# Antibody variants against a CENP-V/GFA domain-containing protein

Target, a CENP-V/GFA domain-containing protein from Alphaproteobacteria: MVKGACECGAITYEMGAELGPVTACHCSQCRKISGHFTAATPAPIEAVAIKGEVRWYRSSQRAQRGFCPTCGSYLFWEEFDGLLYLMAGAFEAPTGLQMDGHIYYGDKGDYYEVRDGLPRYQTGRKSQVIKD

Starting antibody Fv, numbered sequentially along each chain: VH: EVQLVQSGAEVKKPGASVKVSCKASGYNFDIDRMHWVRQAPGQGLEWIGGIDTDWNLRIYRRKFQGRVTMTADTSTSTVYMELSSLRSEDTAVYYCARVEGYALAYWGQGTLVTVSS VL: DVQVTQSPSSLSASVGDRVTITCRSSQSTYEDDPITFMSWYLHKPGKAPQLLIYETSNRFSGVPDRFSGSGSGTDFTLTISSLQPEDFATYYCMQARRFPYTFGQGTKVEIK

All structures and binding effects here are computed predictions, not laboratory measurements.

## 1. VL Y30N/D33W

What happens with VL Y30N/D33W, where Y30 has no consistent target contact and D33 forms a salt bridge with target R58?

The mutant outperforms the start in silico and becomes the baseline. The antibody shifts, and VL W33 settles against target I45, I50, W56 and L84, hydrogen-bonding to the I45 backbone. Covering this hydrophobic patch may outweigh the lost salt bridge, although neither swap is tested alone.

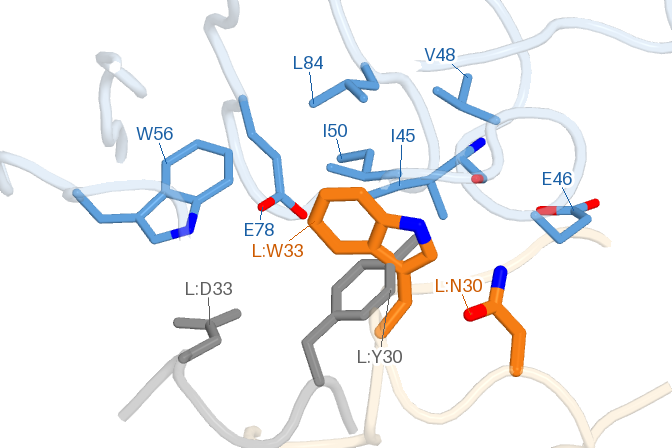
VL Y30N/D33W with target I45, I50, W56 and L84, showing old side chains in gray, new ones in orange and target residues in blue. In every panel, a dashed line is a polar contact in that particular model; the text goes by what most predictions agree on, which may be fewer bonds.

## 2. VL W33K/A96S

VL W33 covers that patch, and VL A96 makes a backbone hydrogen bond with target G82. How does W33K/A96S fare?

It is expected to reduce affinity sharply, so the baseline stands. No reliable binding arrangement emerges. Lysine's charge may suit neither the hydrophobic patch nor target R58, but the serine could also contribute.

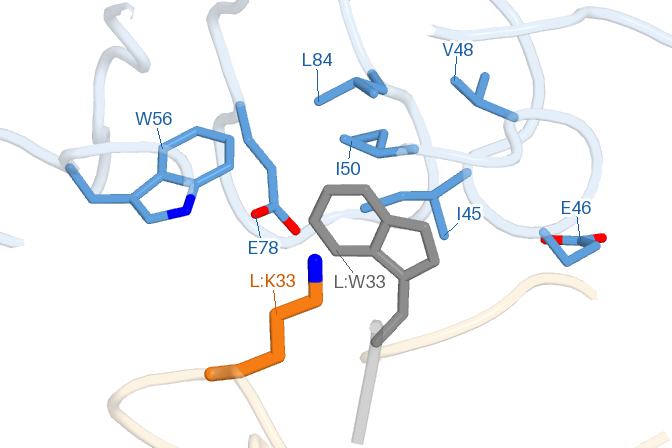
VL W33K overlaid on the baseline complex, near target I45, I50 and W56.

## 3. VL Y101M

VL Y101 rests against target D81 and hydrogen-bonds to its backbone. What does Y101M do?

This mutant underperforms badly in silico and is dropped. Its placement on the target is uncertain. Methionine lacks both ring and hydroxyl, suggesting that tyrosine's hold on D81 helps anchor the antibody.

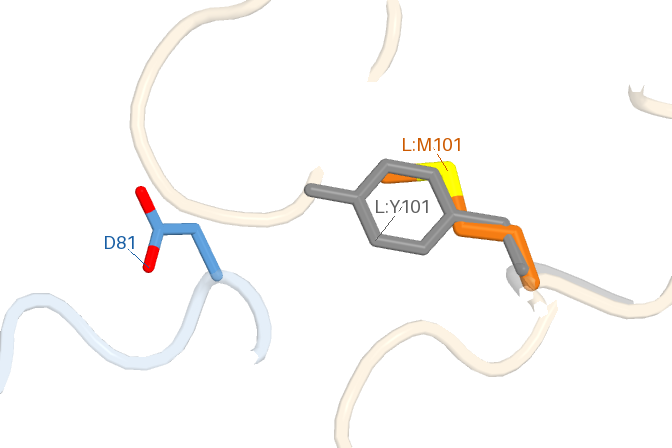
VL Y101M overlaid on the baseline complex, beside target D81.

## 4. VH W55L/VL W33N

VH W55 touches target T23, A40, P42 and Y85, hydrogen-bonding to the last, while VL W33 covers the I45 patch. What follows from VH W55L/VL W33N?

Predicted affinity is about unchanged, and the baseline stays. In a shifted complex, VH L55 retains target P42 and Y85, and VL N33 meets target F80. Contacts gained elsewhere, including VH I59 with target P44, may offset the losses.

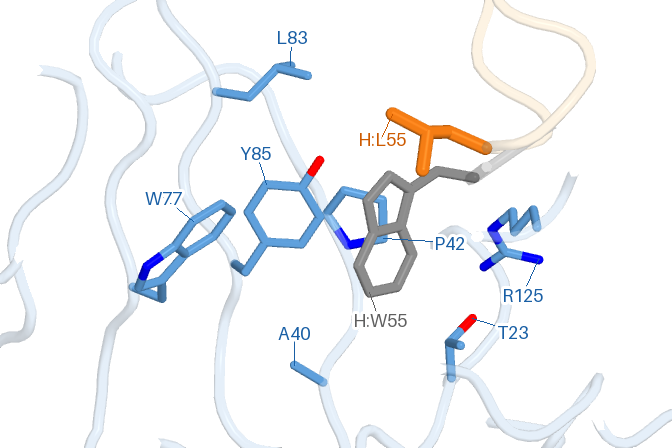
VH W55L among target T23, A40, P42 and Y85.

## 5. VH Y102E/VL R97K

VH Y102 hydrogen-bonds to target R58 and Q61 and touches R62, E79 and F80. VL R97 pairs with target E78 and leans on F80. How does VH Y102E/VL R97K compare?

A large drop in affinity is predicted, and neither swap is kept. The modelled complex is unreliable. Glutamate may be repelled by the target's acidic E79 loop, or lysine may fail to reproduce arginine's broad, flat contact.

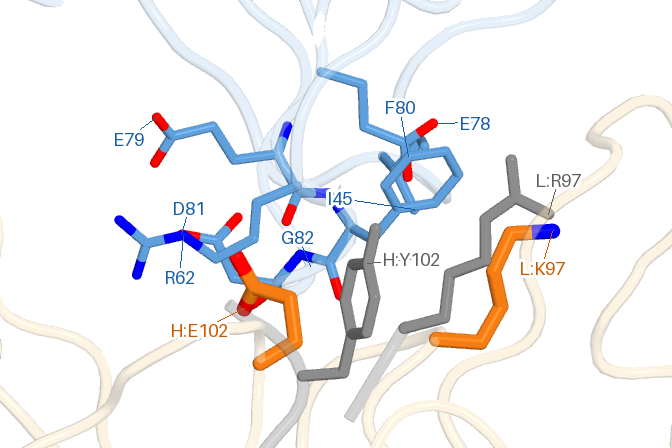
VH Y102E/VL R97K overlaid on the baseline complex, near target R62, E78, E79 and F80.

## 6. VH D54Y/N56R

VH D54 touches and hydrogen-bonds to target R125, whereas VH N56 has no lasting partner. What is the effect of D54Y/N56R?

The pair is expected to enhance affinity greatly and joins the baseline. VH Y54 hydrogen-bonds to target T23, D100 and R125, while VH R56 only grazes G20 and P21. The antibody repositions, pairing VH D32 with target K126 and drawing VL W33 off I45. Tyrosine's longer reach plausibly helps, though the two contributions cannot be separated here.

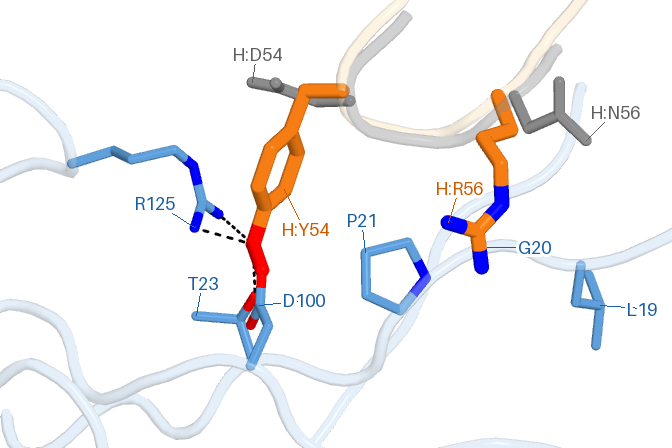
VH D54Y/N56R with target P21, T23, D100 and R125.

## 7. VH Y54L/VL Y101V

With VH Y54 bonded to target T23, D100 and R125, and VL Y101 to the D81 backbone, what does VH Y54L/VL Y101V bring?

It falls far below the baseline in silico and is discarded. No dependable structure results. Neither new side chain can hydrogen-bond, so two separate anchors are probably weakened.

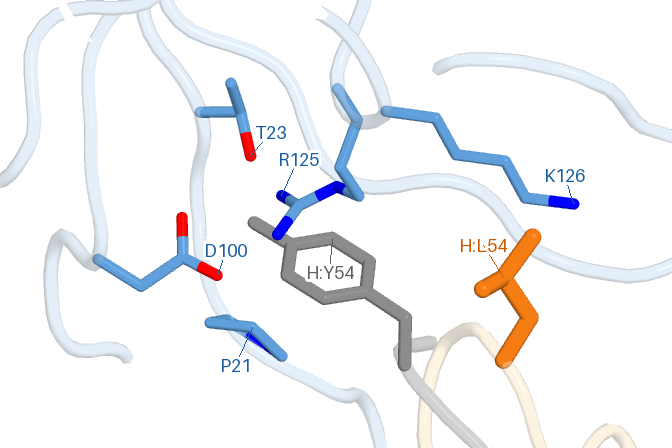
VH Y54L near target T23, D100 and R125.

## 8. VH I59R/VL P34M

VH I59 lies against target P44, and VL P34 against target F80. Does VH I59R/VL P34M help or hurt?

Computed affinity falls steeply, leaving the baseline in place. With no trustworthy complex, the cause is unclear. Arginine may fit poorly at a small nonpolar contact, or removing proline may loosen CDR-L1.

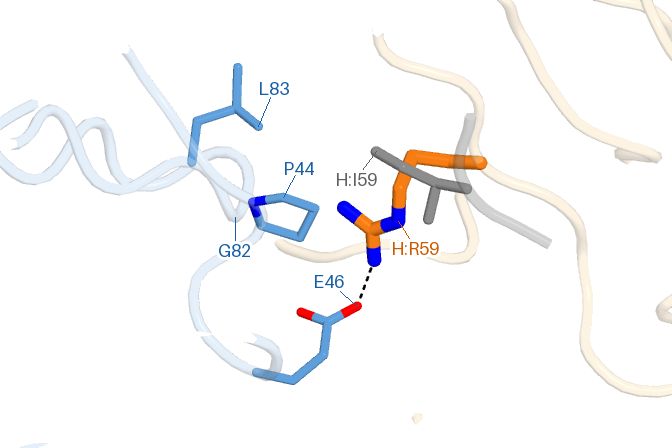
VH I59R near target P44, E46 and L83.

## 9. VL F37I

VL F37 sits against target R62. What comes of F37I?

The swap is expected to reduce affinity considerably and is not kept. VL I37 hardly reaches R62, and elsewhere VH R98 lies close to the similarly charged target K126. A flat ring probably supports the arginine better than a shorter, branched side chain.

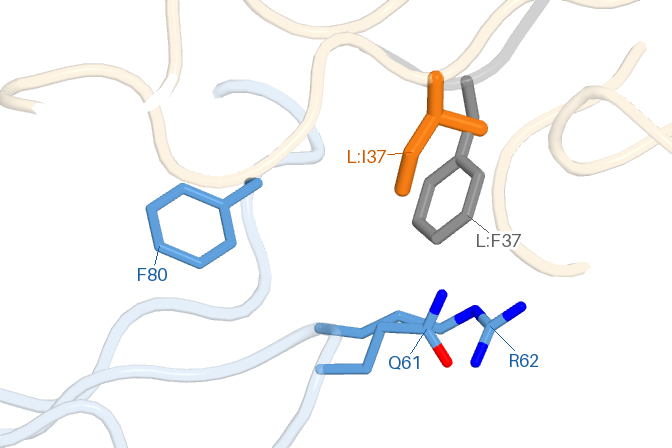
VL F37I beside target Q61, R62 and F80.

## 10. VL F99V

How does the antibody respond to VL F99V, given that F99 covers target G82 and L83?

In silico it underperforms by a wide margin, so phenylalanine stays. The mutant cannot be placed with confidence. Valine is also hydrophobic, but likely too short to span this surface.

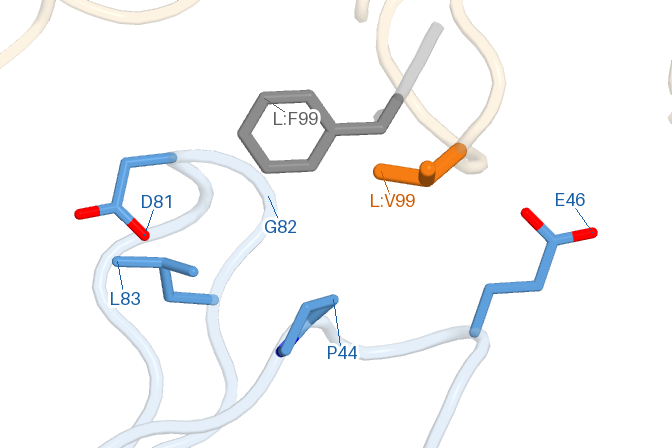
VL F99V beside target G82 and L83.

## 11. VH W55S

VH W55 now nestles among target P21, T23, T41, P42 and Y85. Where does W55S rank?

It ranks far beneath the baseline in predicted affinity and is set aside. No clear binding mode appears. Small, polar serine presumably leaves bare a surface that leucine still partly covers in mutant 4.

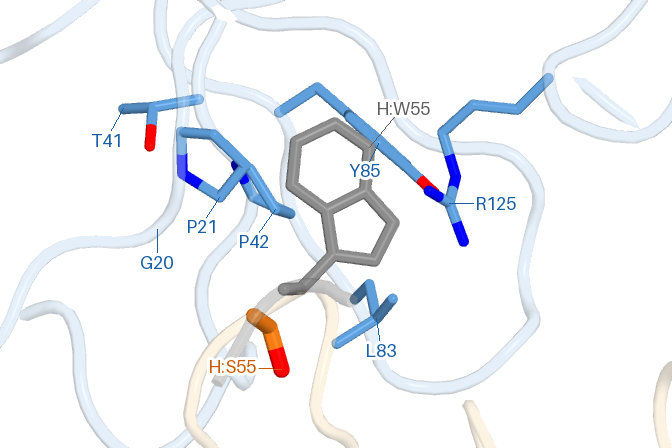
VH W55S among target P21, T41, P42 and Y85.

## 12. VH Y102T

VH Y102 contacts target R62, E79 and D81, with a hydrogen bond to E79. What does Y102T change?

This swap is expected to enhance affinity and is carried into the baseline. VH T102 touches only D81, while VL W33 gains contact with target W56 and VL P34 leaves F80. The contacts do not readily explain the gain, though a small, neutral residue may fit more easily beside this acidic loop.

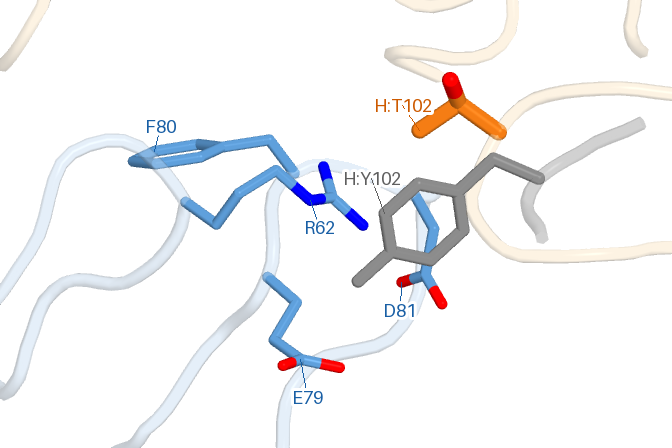
VH Y102T with target R62, E79 and D81.

## 13. VH Y54D/W55L

VH Y54 engages target T23, D100 and R125, and VH W55 spreads across the surface around P42 and Y85. How does Y54D/W55L perform?

It underperforms in silico, and both aromatic residues are retained. VH D54 touches R125 and forms a salt bridge with K126, while VH L55 reaches only P42. The salt bridge apparently cannot repay the combined loss of packing and hydrogen bonds.

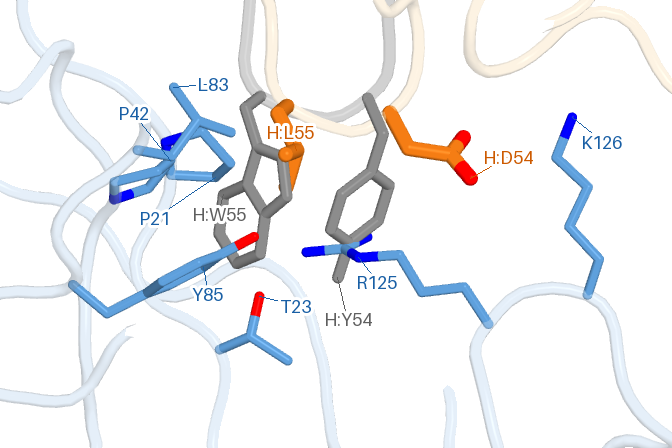
VH Y54D/W55L with target T23, P42, R125 and K126.

## 14. VH L57F/VL F99G

VH L57 and VL F99 both meet target L83, and F99 also covers G82. What results from VH L57F/VL F99G?

Much weaker binding is predicted, and the baseline holds. The antibody shifts: VH F57 reaches target P44 and L83, VL G99 merely brushes E46, and VL R97 loses its backbone bond to G82. Removing the VL ring is the likelier cause, given mutant 10, but L57F is never tested alone.

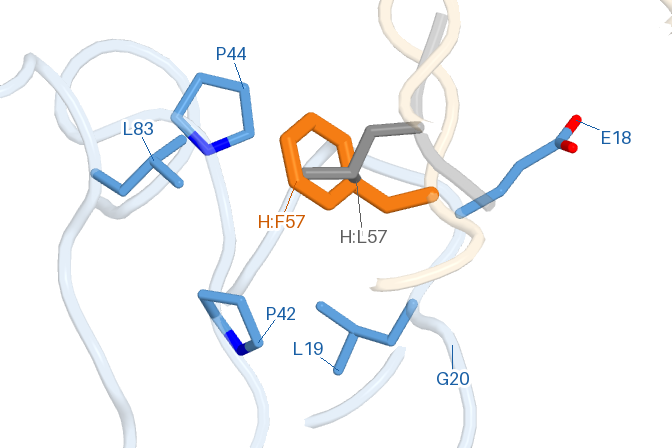
VH L57F near target P42, P44 and L83.

## What this target wants from a binder

The best design carries VH D54Y/N56R/Y102T and VL Y30N/D33W, and far outperforms the start in silico: VH: EVQLVQSGAEVKKPGASVKVSCKASGYNFDIDRMHWVRQAPGQGLEWIGGIDTYWRLRIYRRKFQGRVTMTADTSTSTVYMELSSLRSEDTAVYYCARVEGTALAYWGQGTLVTVSS VL: DVQVTQSPSSLSASVGDRVTITCRSSQSTNEDWPITFMSWYLHKPGKAPQLLIYETSNRFSGVPDRFSGSGSGTDFTLTISSLQPEDFATYYCMQARRFPYTFGQGTKVEIK

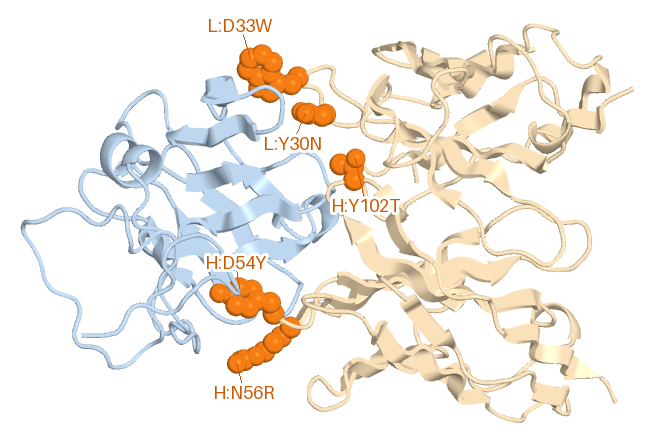
The final complex, with the target pale blue, the antibody pale orange and side chains that differ from the start as orange spheres.

In VH, the predictions favor a hydrogen-bonding aromatic at 54, reaching target T23 and D100, beside a large hydrophobic residue at 55 over P42 and Y85. At VH 102, threonine is preferred to tyrosine.

In VL, single swaps support three aromatics: F37 against target R62, F99 over G82 and L83, and Y101 bonded to the D81 backbone. The case for VL W33 is less firm. Salt bridges complete the modelled interface, joining VH D32 and R33 to target K126 and D81, and VL E55, R97 and R98 to target R62, E78 and E46, respectively.

The predictions disfavor removing the rings at VL 37, 99 or 101, or placing a small polar residue at VH 55. Lysine at VL 33, arginine at VH 59 and glutamate at VH 102 also look risky, although each appears only alongside another swap.